Target, an anti-sigma factor antagonist from Rhodospirillaceae: MNGRIDSSTAKTCEDYLLSHVADGRPALVLDLAKVDYVSSAGLRVLVMASQRAMGLGRGFAVCNLQEDVAEVMEISGLEEVLNVCEDLGAAISVVKA

Starting design, a 63-residue minibinder: SNDVFVALGAKEKGGKLYVFFYEPDKDEFYLLEYDEDEPPPDVELKKLDKETFEKLYDEVINN

The site centred on a target strand, where Ala27, Val29 and Asp31 formed backbone hydrogen bonds with binder Asp3, Phe5 and Ala7. On one face of this pairing, binder Val4 lay against target Val95 and Lys96, and binder Val6 against target Val29 and Leu88. On the other, the binder's sheet covered the target helix bearing Thr12, Cys13, Tyr16 and Leu17.

All structures and outcomes described here are computed predictions, unverified by experiment. Each variant was built on, and compared with, the best design so far, called the parent sequence.

## Variant 1: position 7

The Ala7→Val variant's predicted grip on the target was looser than before, and the change was dropped. Valine kept the first strand's backbone hydrogen bonds to target Val29 and Asp31 and added packing against target Leu30. However, binder Leu8 lost its contact with target Asp31, and binder Asn62 its hydrogen bond to target Lys34. These losses may have outweighed the local gain.

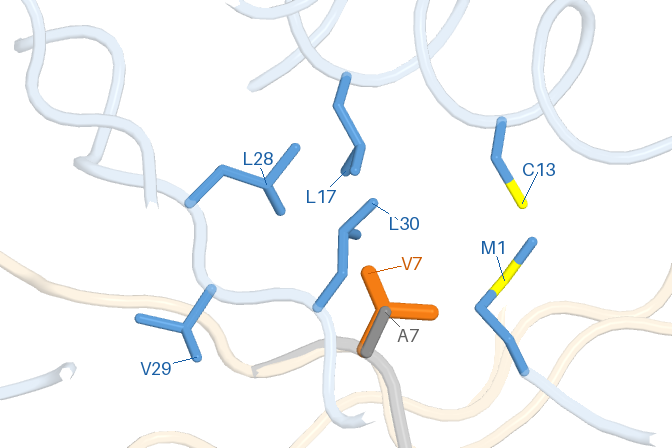
Ala7→Val, with the old side chain in gray, the new one in orange, and target residues including Leu28, Val29 and Leu30 in blue. Here and below, any dashes link polar atoms that lie close in one sampled model; a bond that most other predictions lack is treated as absent in the text.

## Variant 2: positions 5, 34, 51 and 62

On introducing Phe5→Trp/Tyr34→Met/Glu51→Lys/Asn62→Asp, we saw steady predicted binding, so the parent sequence stayed. The larger ring of binder Trp5 reached target Val21, while Met34, in the binder's third strand, kept target Thr12 but lost Tyr16. In the binder's helix, Asp62 replaced a hydrogen bond to target Lys34 with a salt bridge, and position 51 had no lasting contact in either form. Gains and losses may have cancelled.

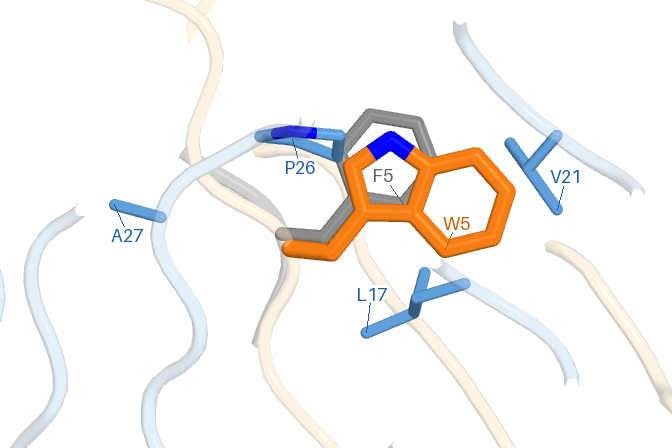
Phe5→Trp beside target Leu17, Val21, Pro26 and Ala27.

## Variant 3: positions 3, 11, 21 and 34

Following Asp3→Trp/Lys11→Tyr/Phe21→Trp/Tyr34→Leu, the target was predicted to be bound worse than by the parent sequence, which was retained. Binder Trp3 added packing against target Val21 and Asp23, binder Trp21 reached target Leu28, and binder Leu34 picked up target Cys13. Binder position 11 only grazed the target's N-terminus before and after. The added contacts did not explain the decline, and no single change could be blamed.

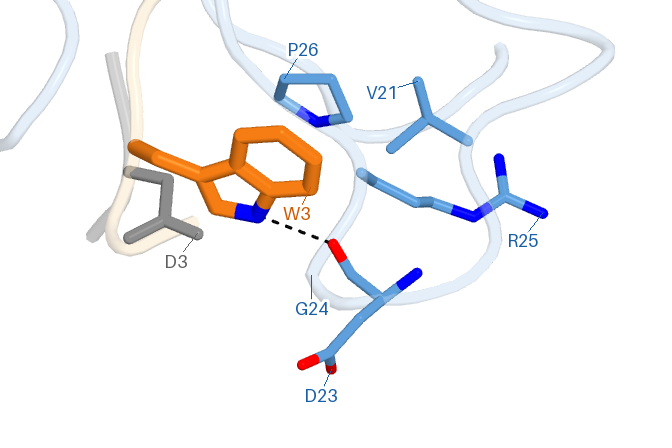
Asp3→Trp with the target segment from Val21 to Pro26, omitting residue 22.

## Variant 4: position 24

When Pro24→Leu was introduced into the parent sequence, modelled binding held steady, and the change was not kept. Both residues rested against target Ile92 from a binder loop, suggesting that either nonpolar side chain served. Binder Val4 gained contacts with target Ala27 and Val29, while binder Asp3, Leu8 and Val19 lost their packing against target Pro26, Asp31 and Cys13, respectively.

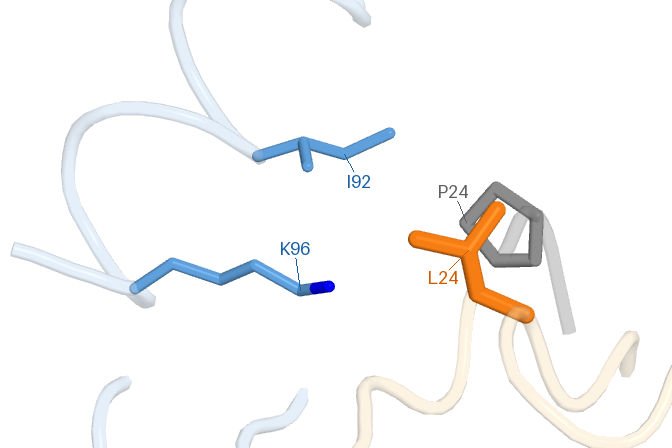
Pro24→Leu beside target Ile92 and Lys96.

## Variant 5: position 4

The Val4→Met variant's predicted grip was far looser than before, and valine was retained. In the binder's first strand, valine had fitted against target Val95 and Lys96. With methionine, the binder could not be placed reliably, leaving the new contacts unknown. A short, β-branched residue favors strand geometry, and a longer, flexible one probably suited this position less well.

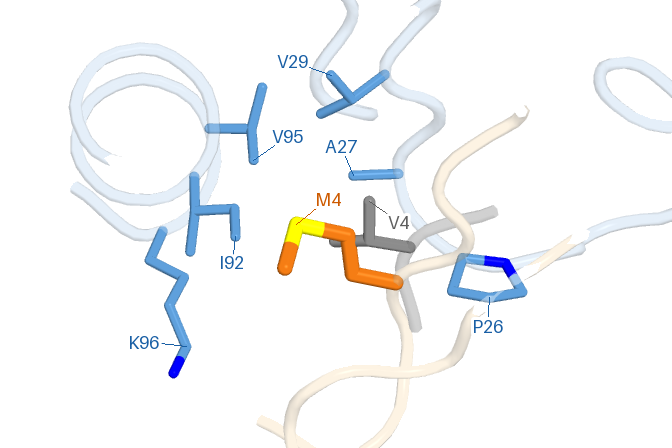
Val4→Met among target residues including Ala27, Val29, Val95 and Lys96.

## Variant 6: position 4

With Val4→Gln, we saw much looser predicted binding, and the variant was discarded. Again, no dependable bound arrangement emerged. Glutamine is polar and methionine is not, but both are longer than valine and lack its β-branch. This suggested that shape mattered beside target Val95 and Lys96, beyond hydrophobicity alone.

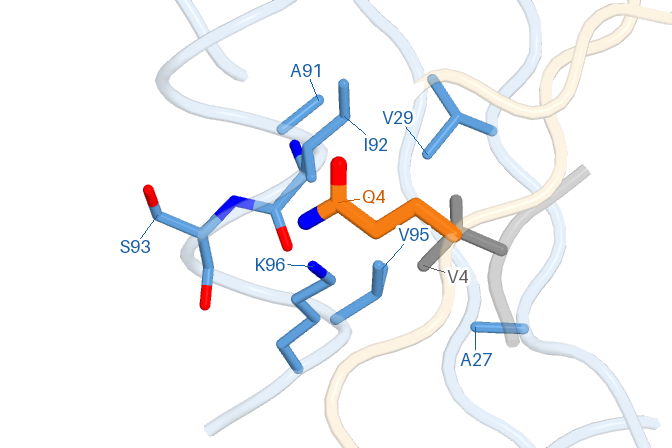
Val4→Gln, laid onto the parent's pose, near target Ile92, Val95 and Lys96.

## Variant 7: position 43

Following Val43→Ile, the target was predicted to be bound about as well as by the parent sequence, which stayed in place. This binder loop residue still leaned on target Tyr16 and gained a backbone hydrogen bond to it. Target Cys13 exchanged its contact with binder Val19 for one with binder Leu17, and binder Leu8 lost target Asp31. The extra methyl group appeared to be tolerated without net benefit.

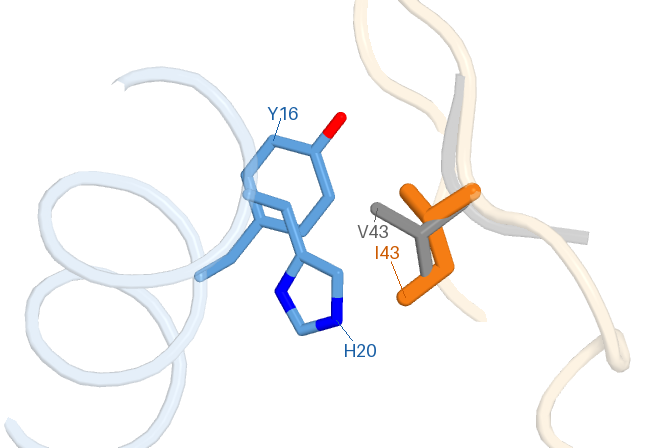
Val43→Ile beside target Tyr16 and His20.

## Variant 8: position 43

When Val43→Thr was introduced, computed binding held steady, and the change was not adopted. Threonine, similar to valine in shape but polar, gave up the packing against target Tyr16 and only brushed target His20. Hydrophobic contact from this loop position therefore seemed to contribute little in this parent sequence.

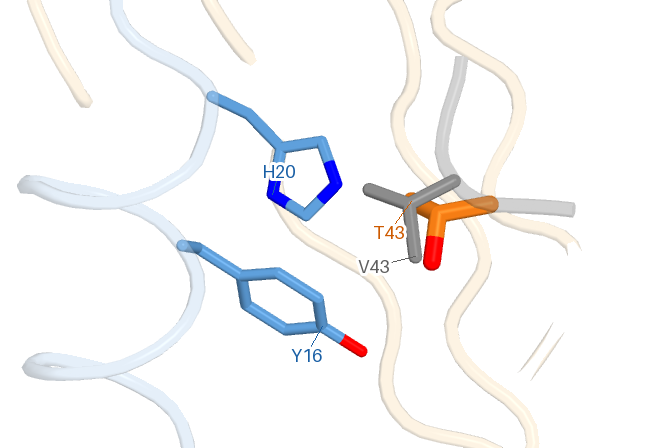
Val43→Thr beside target Tyr16 and His20.

## Variant 9: position 6

The Val6→Lys variant's modelled grip was far looser than before, so valine stayed. It had projected from the binder's first strand onto target Val29 and Leu88, whereas the lysine variant had no trustworthy placement. Burying a long, charged side chain against that hydrophobic patch was probably costly.

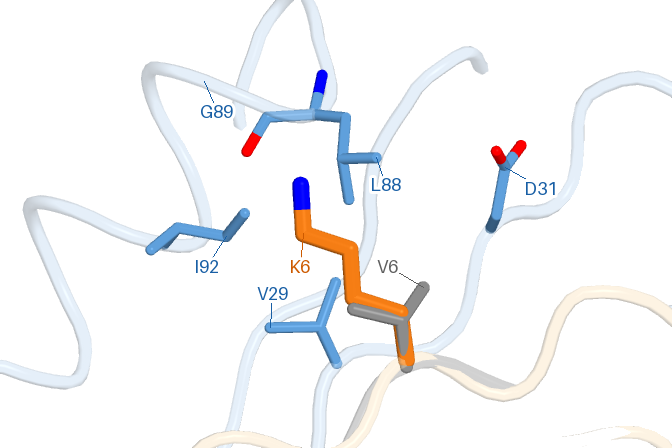
Val6→Lys, laid onto the parent's pose, near target Val29, Asp31, Leu88 and Ile92.

## Variant 10: positions 5, 7, 25 and 34

On introducing Phe5→Ile/Ala7→Leu/Asp25→Leu/Tyr34→Phe, we saw much looser predicted binding, and none of the changes was kept. The strand pairing survived, and binder Leu7 gained packing against target Met1 and Leu30. However, binder Ile5 no longer reached target Leu17, binder Phe34 lost steady contact with target Thr12 and Tyr16, and binder Leu25 could not form aspartate's salt bridge to target Lys96. Poorer coverage of the target helix and the missing charge pair were plausible causes, but could not be separated.

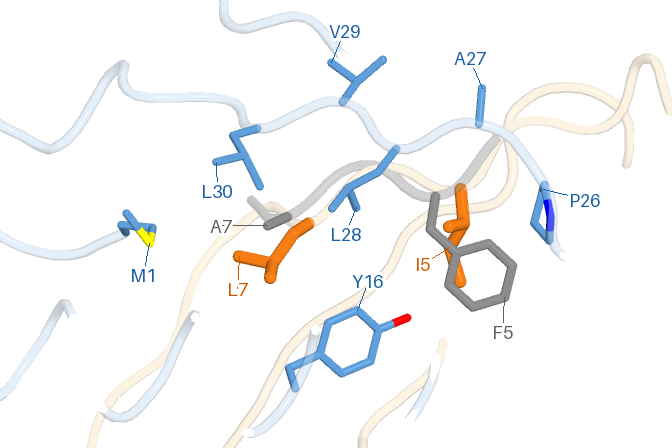
Phe5→Ile/Ala7→Leu with target residues including Met1, Tyr16, Pro26 and Leu30.

## Variant 11: positions 2, 3, 57 and 62

Following Asn2→Phe/Asp3→Ala/Tyr57→Phe/Asn62→Ser, the target was predicted to be bound far worse than by the parent sequence, which was retained. Near the binder's N-terminus, Asn2 had skimmed target Lys96, and Asp3 had contacted target Pro26 and Ala27. In the binder's helix, Tyr57 and Asn62 had both engaged target Lys34. Each change removed or shortened a polar group, but the variant's position on the target was too uncertain to trace the loss to any contact.

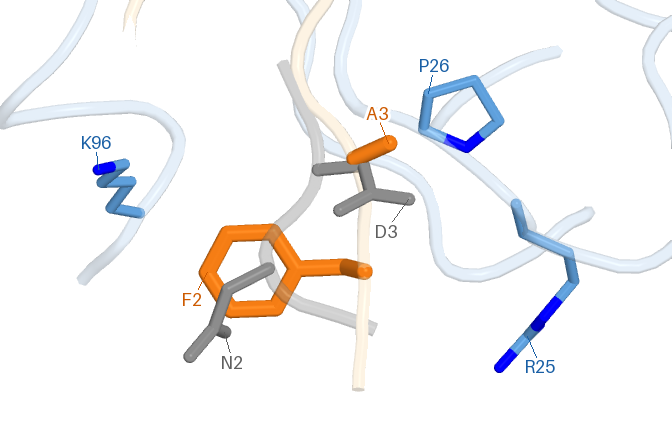
Asn2→Phe/Asp3→Ala, laid onto the parent's pose, near target Arg25, Pro26 and Lys96.

## Variant 12: position 3

When Asp3→Arg was introduced, predicted binding improved, and this variant became the parent sequence. In the binder's N-terminal loop, arginine kept the backbone hydrogen bond to target Ala27 but lost the packing against target Pro26, so the contacts did not explain the gain. A positive charge may have suited the neighbourhood of target Asp23 better than a negative one, although no salt bridge appeared.

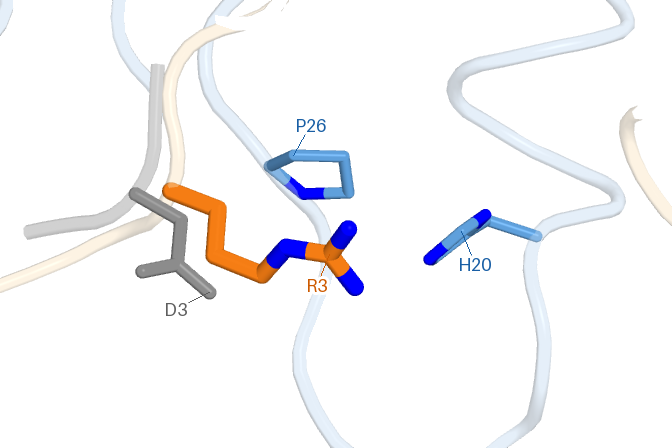
Asp3→Arg beside target His20 and Pro26.

## Variant 13: positions 3, 5, 12 and 17

The Arg3→Lys/Phe5→Arg/Glu12→Tyr/Leu17→Ile variant's predicted grip was far looser than before, and it was set aside. The contacts changed too little to show why. Binder Lys3 and Arg5 both touched target Pro26 and kept their backbone pairing, binder Ile17 still met target Thr12, and binder position 12 remained without a stable partner. Replacing the aromatic ring at position 5 with a charge in largely nonpolar surroundings was a possible cause, though it was not tested alone.

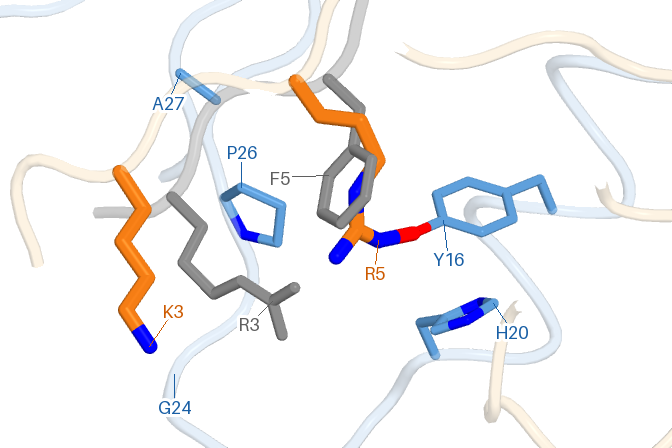
Arg3→Lys/Phe5→Arg with target Tyr16, His20, Gly24, Pro26 and Ala27.

## Variant 14: position 7

With Ala7→Val added to the Arg3 parent sequence, we saw looser predicted binding, and alanine stayed. Valine preserved the strand's backbone hydrogen bonds and gained contacts with target Met1 and Leu30. As in variant 1, binder Leu8 lost its packing against target Asp31, suggesting that the added bulk could disturb its neighbour.

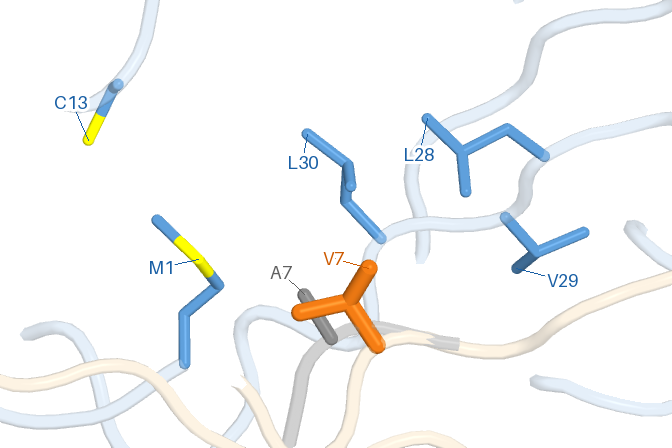
Ala7→Val with target Met1, Cys13, Leu28, Val29 and Leu30.

## Variant 15: positions 7, 34, 36 and 44

Following Ala7→Val/Tyr34→Met/Glu36→Val/Glu44→Pro, the target was predicted to be bound better than by the parent sequence. All four changes were carried forward alongside Arg3. Binder Val7 met target Leu30, this time without costing binder Leu8 its contact, and binder Met34 maintained the packing against target Thr12. In the binder's loop, position 36 lost a glancing contact with target Ser8, Pro44 gained one with target Tyr16, and the Pro41 backbone and Asp42 formed new hydrogen bonds to target His20.

Proline restricts the backbone and may have settled the loop against the target helix, while removing two glutamates may have eased repulsion from that helix's acidic residues. Because Ala7→Val alone had twice lowered predicted binding, the gain probably depended on the accompanying changes, though none could be credited individually.

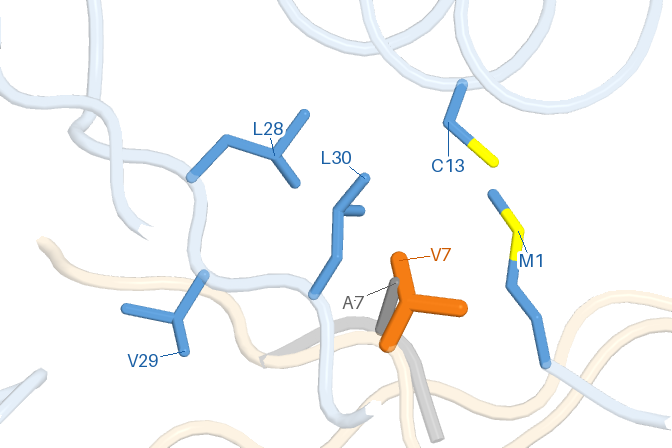
Ala7→Val in variant 15, with target Met1, Cys13, Leu28, Val29 and Leu30.

## Variant 16: position 6

When Val6→Ile was introduced, modelled binding declined sharply, and the change was dropped. Isoleucine kept target Leu88 but exchanged target Val29 for Ile92, and the binder shifted. Some contacts formed, including binder Met34 with target Tyr16, but binder Phe5 and Val19 lost target Leu17 and Cys13, respectively. Together with the lysine result, this suggested a site with little room for anything larger than valine.

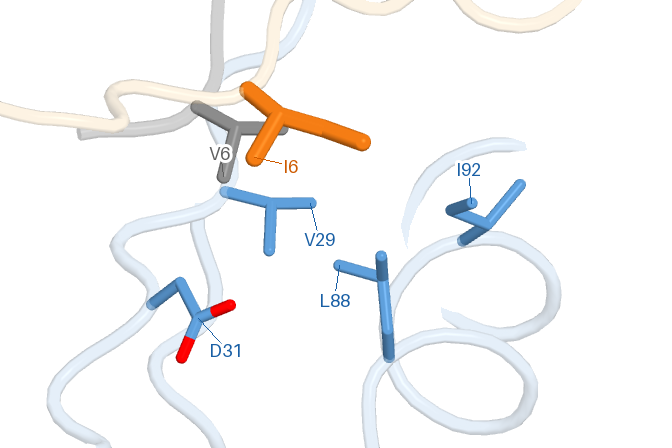
Val6→Ile beside target Val29, Asp31, Leu88 and Ile92.

## Variant 17: position 43

The Val43→Ile variant's predicted grip was looser than before, and valine was retained. In this parent sequence, the backbone of binder Val43 had hydrogen-bonded to target Tyr16 and His20, whereas isoleucine made no persistent contact. Binder Asp42 also lost its bond to target His20, and binder Met34 its packing against target Thr12. The same change had been neutral in variant 7, so the loop may have become less tolerant of bulk once it engaged the helix more closely.

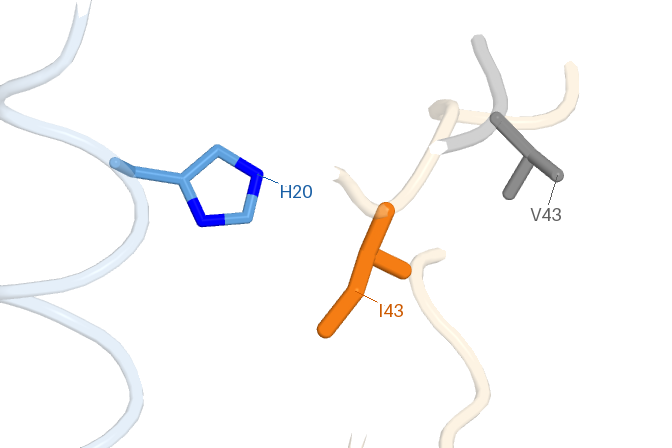
Val43→Ile near target His20, with the parent binder laid onto the new pose.

## Final design

The best design overall was variant 15: SNRVFVVLGAKEKGGKLYVFFYEPDKDEFYLLEMDVDEPPPDVPLKKLDKETFEKLYDEVINN

It differed from the start by Asp3→Arg/Ala7→Val/Tyr34→Met/Glu36→Val/Glu44→Pro and was predicted to bind better, with a confidently modelled interface.

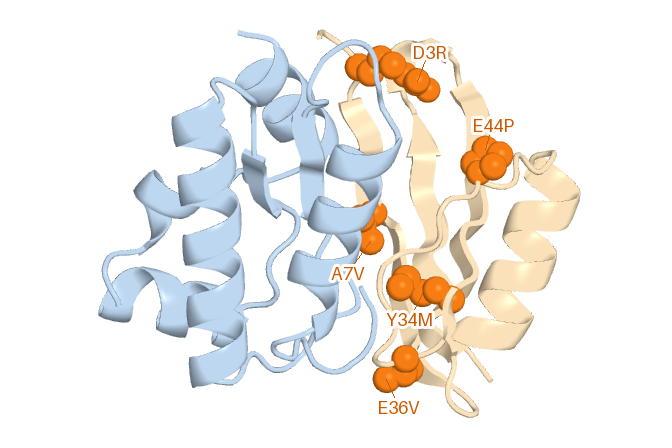
The whole final complex, with the target in pale blue, the binder in pale orange and side chains that differ from the start as orange spheres.

## What the predictions favored

The predictions favored a binder strand paired with target Ala27, Val29 and Asp31, carrying small, β-branched side chains at positions 4 and 6. Binder Val4 fitted against target Val95 and Lys96, and binder Val6 against target Val29 and Leu88. Every longer replacement tried there, even isoleucine at position 6, greatly weakened predicted binding.

On the other face, the favored design covered target Cys13 and Leu17 with hydrophobic residues, binder Phe5, Val19 and Phe21. An aromatic ring seemed preferable to isoleucine or arginine at position 5, although that evidence came only from combined changes. At the edges, arginine was favored over aspartate at binder position 3, and the design retained polar links from binder Asp25 to target Lys96 and from binder Asn62 to target Lys34.

The predictions also favored a binder loop, residues 40 to 45, held against target Tyr16 and His20 largely through backbone hydrogen bonds. They argued against enlarging Val43 once that loop was engaged, against introducing Val7 on its own, and against adding bulk merely to make more contacts.